Scientist: How does a nanobody grip a helical surface where leucines and tyrosines lie among charged and polar side chains? The site is on a phage tail protein.

Target: MKNLKTALLTPSANILACQLFGANVSIRQLTLGELYDYEAKLKTLQDKNDAHATSLLGAELVLSAIVDETGAAIPAEQLPTADELLRAHANTALLDASLLVQRHSYGTLEEAQKN

Starting nanobody: QVQLQESGGGLVQPGSSLRLSCAASGFIFNAYSMHWVRQAPGKGPEWVSIISPFGVATNYATSVKGRFSISRDNPSKTLYLQMNSLRPEDSAVYYCARAKFASTLFPGDLGNVAYRGQGTQVTVSS

Colleague: It has to cover greasy patches while giving buried polar groups hydrogen-bond partners. All structures and binding outcomes here are computed, not measured. Numbering runs sequentially along each chain, without an antibody scheme.

Scientist: What comes of the nanobody mutations V56->I/A114->D?

Colleague: The variant is a better predicted binder and becomes the parent sequence. In CDR2, I56 keeps valine's contacts with target Y36, E39 and A40 and also reaches K43. CDR1 gains contacts with target R103 and T108. Position 114 in CDR3 makes no lasting contact either way, so isoleucine seems the likelier contributor, though the trial doesn't separate them.

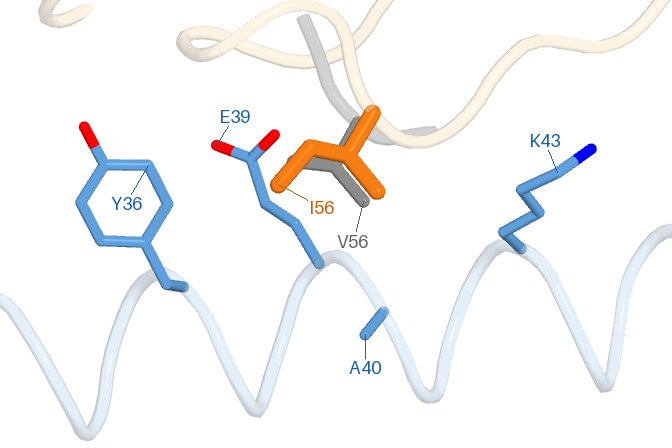
V56->I is shown with the old side chain gray, the new one orange, and target Y36, E39, A40 and K43 blue. Throughout, dashed lines are the polar contacts of just the one model drawn; a bond that most other predictions lack is treated as absent in the text.

Scientist: And F54->E, in CDR2?

Colleague: That is a far poorer predicted binder. F54 nestles against target L32, L35, Y36, E39 and Y106, whereas the variant has no reliably modelled placement. A carboxylate probably suits neither the hydrophobic patch nor the negative charge of E39.

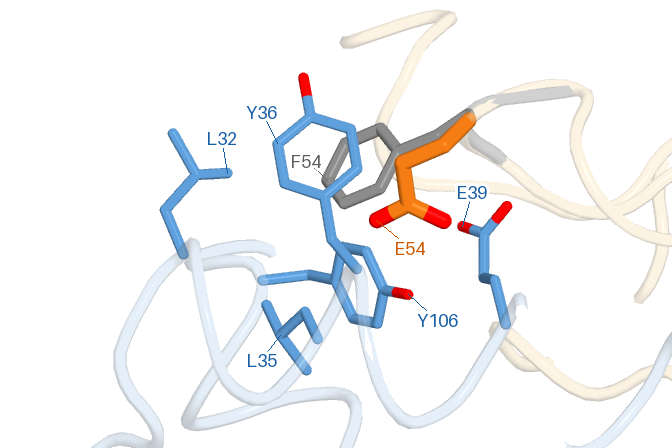
F54->E is overlaid on the earlier pose, beside target L32, L35, Y36, E39 and Y106.

Scientist: What about A31->P/F54->D?

Colleague: Again a far poorer predicted binder, with no dependable pose. Aspartate replaces the same ring with a charge. In CDR1, proline might also disturb A31's backbone hydrogen bond to target R103 and its packing against Y106.

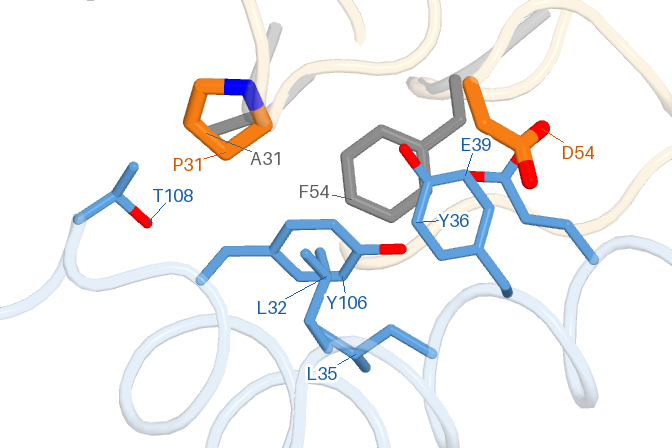
A31->P/F54->D is laid onto the earlier pose, near target L32, L35, Y36, E39, Y106 and T108.

Scientist: How does S52->R/I56->W fare?

Colleague: It gives a much poorer predicted binder. In the parent sequence, S52 hydrogen-bonds to target E39, and I56 lies along the same helix. The variant can't be placed with confidence. Crowding in CDR2 is plausible, but either mutation could be responsible.

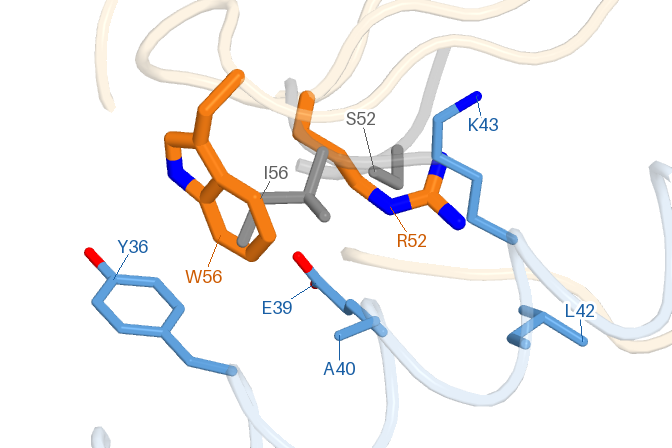
S52->R/I56->W appears with target Y36, E39, A40, L42 and K43.

Scientist: And F54->D/A102->S?

Colleague: This too is a far poorer predicted binder, without a trustworthy pose. A102 in CDR3 only grazes target Q102. Suspicion falls on position 54, since every variant with an acid there fares badly.

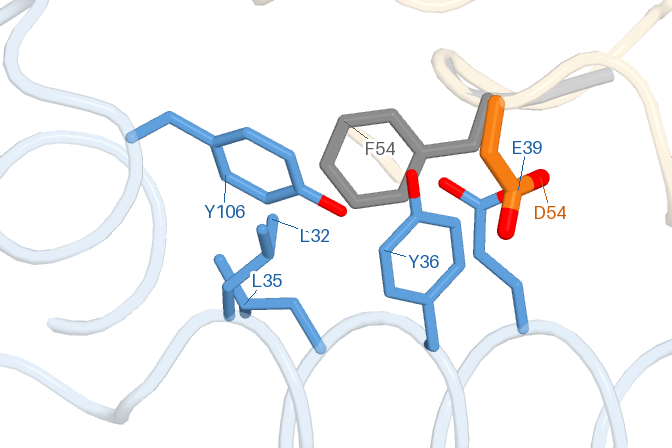
F54->D is superimposed on the earlier pose, among target L32, L35, Y36, E39 and Y106.

Scientist: What does N30->Y/P53->A do?

Colleague: Predicted binding is about unchanged, so the parent sequence stays. Position 30 in CDR1 still just brushes target Y106, and position 53 in CDR2 still rests against it. CDR3 gains contacts with target Q46, S98 and Q102, without net benefit.

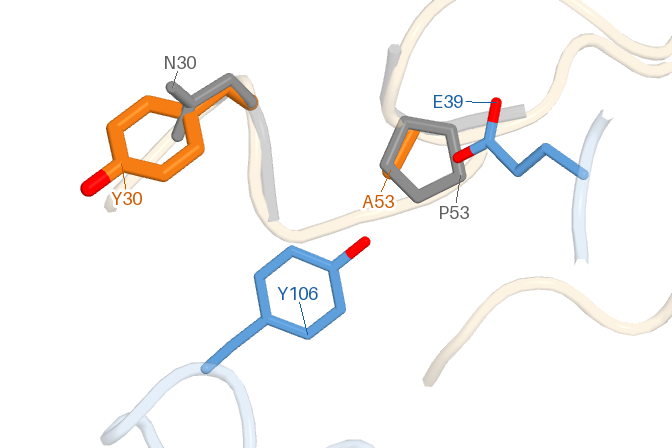
N30->Y/P53->A is drawn with target E39 and Y106.

Scientist: And P53->A alone?

Colleague: That makes a better predicted binder and is carried forward. Alanine keeps the contact with target Y106. Binder Y32 and the K100 backbone gain hydrogen bonds to target R103, and binder F101 reaches S98, while contacts with target E111 and L42 drop away. Removing proline's constraint may let the loops settle differently. By comparison, N30->Y appears to cancel the benefit.

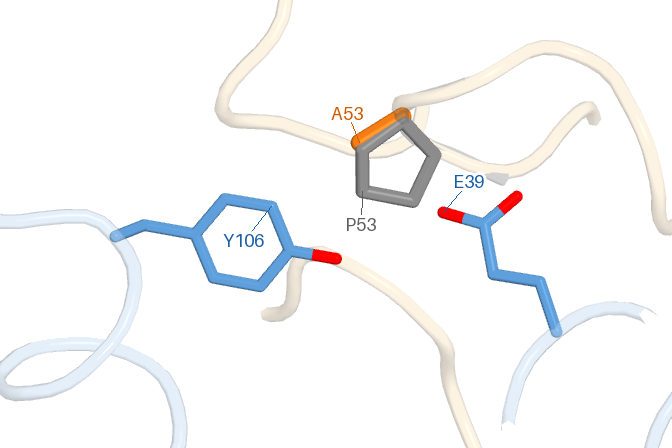
P53->A is shown near target E39 and Y106.

Scientist: What happens with N59->V, in CDR2?

Colleague: The result is a better predicted binder and the new parent sequence. Asparagine hardly meets target Q46, whereas valine packs against it, perhaps exploiting the nonpolar stem of the glutamine.

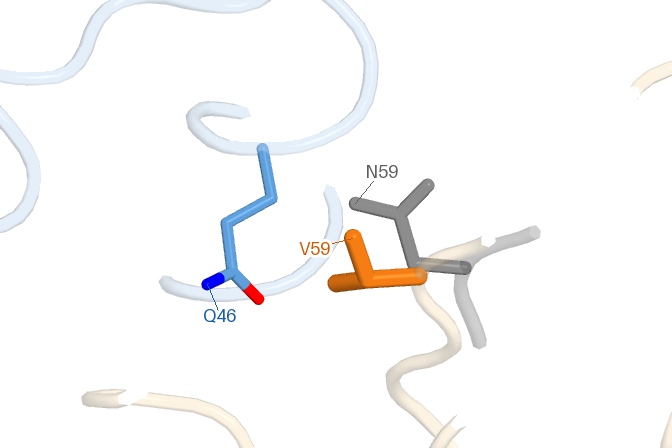
N59->V is shown beside target Q46.

Scientist: How about T104->K/L105->Q, in CDR3?

Colleague: It is a far poorer predicted binder, with no convincing docked arrangement. T104 hydrogen-bonds to target Q46, and L105 covers target T54 and G58. The mutations plausibly spoil both a short polar link and a hydrophobic contact, though their shares are unknown.

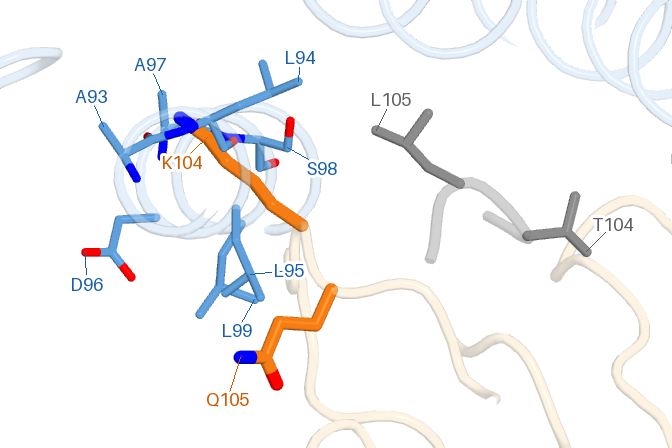
T104->K/L105->Q is overlaid on the earlier pose, with target residues A93 through L99.

Scientist: And I56->V/F101->Y?

Colleague: The pair yields a much poorer predicted binder. Valine gives up target K43. In CDR3, Y101 keeps phenylalanine's contacts with target L95, S98, L99 and Q102 and adds a hydrogen bond to the L95 backbone. Burying that hydroxyl may cost more than the bond repays, but shortening position 56 could also matter.

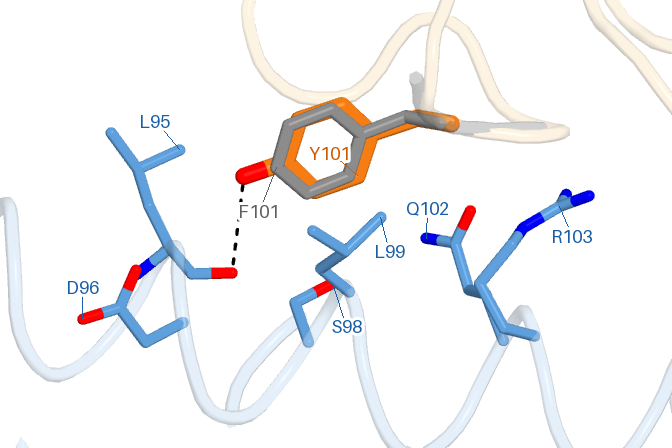
F101->Y appears with target L95, S98, L99, Q102 and R103.

Scientist: What follows from I28->T/S52->Y?

Colleague: A better predicted binder, and both mutations join the parent sequence. In CDR1, I28 leans on target E111 and A112, while T28 hydrogen-bonds to E111 and touches T108. Y52 trades serine's hydrogen bond to target E39 for one to Q46, and lies against E39 and L42. The backbone of binder G55 and A57 now bonds to E39, although CDR2 loses packing on target Y106, and I56 leaves K43. Better polar pairing may explain the gain, but neither mutation is tested alone.

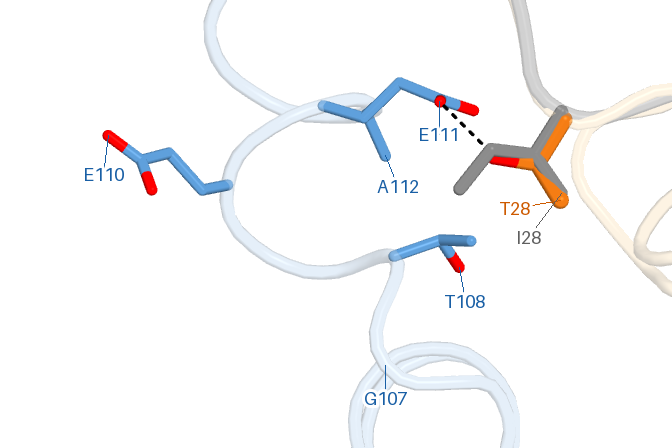
I28->T is drawn with target T108, E110, E111 and A112.

Scientist: What about A57->Y/S103->T?

Colleague: That variant is a far poorer predicted binder. Y57 in CDR2 adds target L42 and Q46 to alanine's contacts, and T103 in CDR3 adds L42 and another hydrogen bond to Q102. However, binder K100, F101 and L105 lose their hold on target L99, S98 and G58, respectively. The extra bulk may push CDR3 out of place.

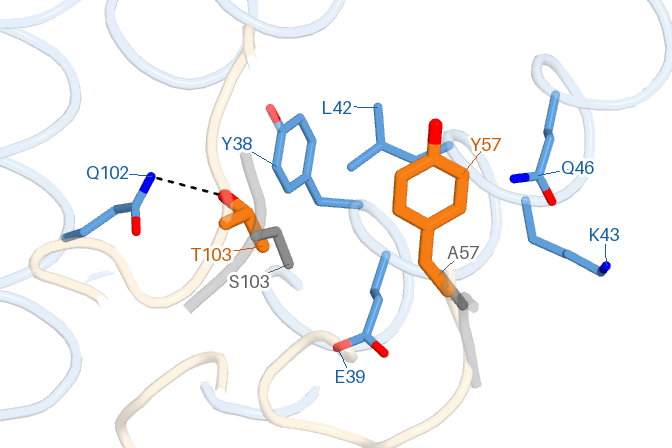
A57->Y/S103->T is shown with target Y38, E39, L42, K43, Q46 and Q102.

Scientist: And P107->Y, in CDR3?

Colleague: It produces a much poorer predicted binder. Proline sits against target Q46, which tyrosine only skims. Contacts with target T108, R103 and L99 are lost elsewhere, suggesting that proline supports a loop shape on which the wider interface depends.

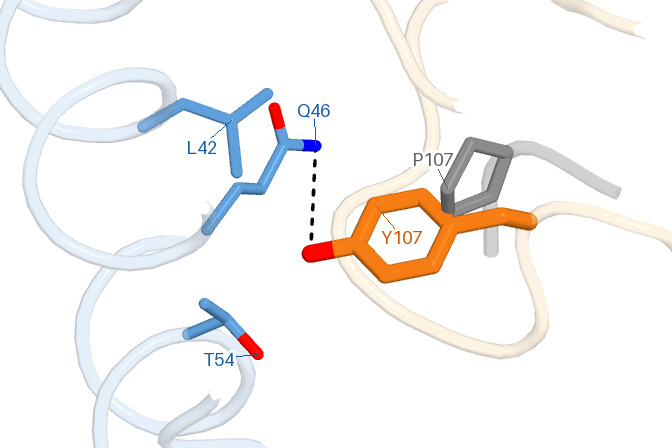
P107->Y appears near target L42, Q46 and T54.

Scientist: How does G26->R turn out?

Colleague: It is a comparable predicted binder and isn't kept. Neither side chain at this CDR1 position engages the target steadily, which fits the lack of effect.

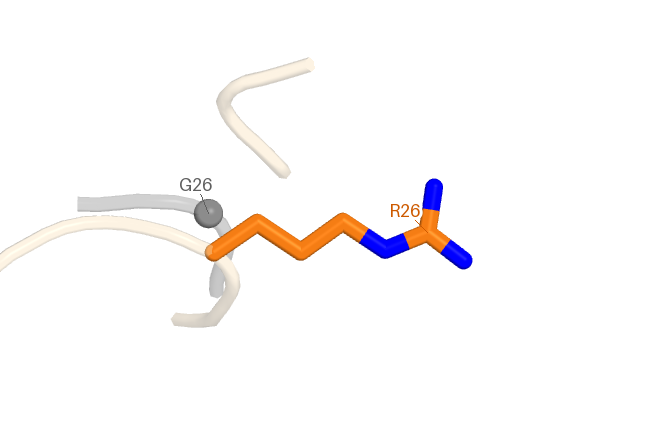
G26->R is shown with no target residue near enough to draw.

Scientist: And L105->M?

Colleague: Predicted binding stays about level, and leucine remains. Methionine covers the same target residues, T54, G58 and L94, though the backbone hydrogen bond to Q46 is absent. Either hydrophobic side chain seems to serve.

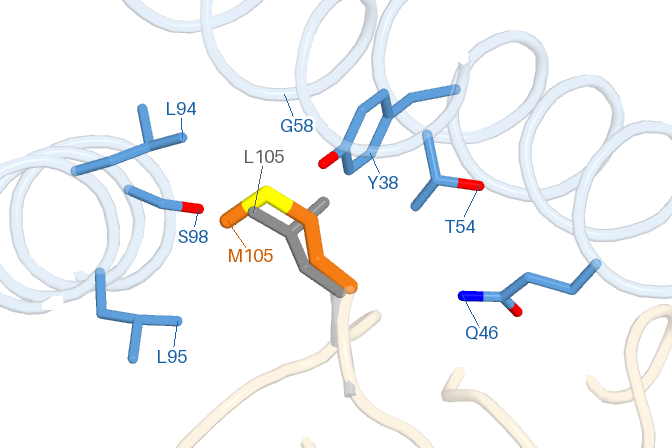
L105->M is drawn with target Y38, Q46, T54, G58 and L94.

Scientist: Which design ranks highest overall?

Colleague: The one carrying I28->T/S52->Y/P53->A/V56->I/N59->V/A114->D. It is a far better predicted binder than the start, with a confidently modelled interface.

Its sequence is: QVQLQESGGGLVQPGSSLRLSCAASGFTFNAYSMHWVRQAPGKGPEWVSIIYAFGIATVYATSVKGRFSISRDNPSKTLYLQMNSLRPEDSAVYYCARAKFASTLFPGDLGNVDYRGQGTQVTVSS

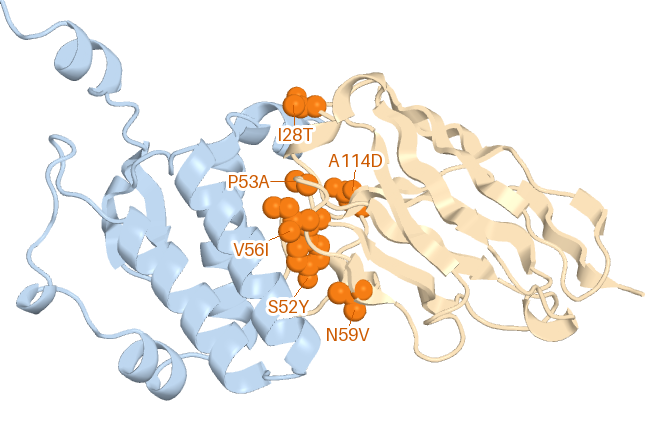
The final complex has the target pale blue, the binder pale orange, and side chains that differ from the start as orange spheres.

Scientist: So what does this target want from a binder?

Colleague: The predictions favor hydrophobic anchors bordered by hydrogen bonds. In CDR2, that means aromatic F54 against target L32, L35 and Y36, alanine at 53, valine at 59, and backbone groups around target E39. In CDR3, they favor F101 against target L95 and L99, leucine or methionine at 105, and proline at 107. Branched I56 and the hydroxyl-bearing T28, Y52 and T104 also belong to the preferred binder, though their support comes from paired mutations.

They argue against acids at binder position 54 and tyrosine at 107. The pairs S52->R/I56->W, T104->K/L105->Q, I56->V/F101->Y and A57->Y/S103->T are also disfavored, so extra local contacts are no guarantee of better predicted binding.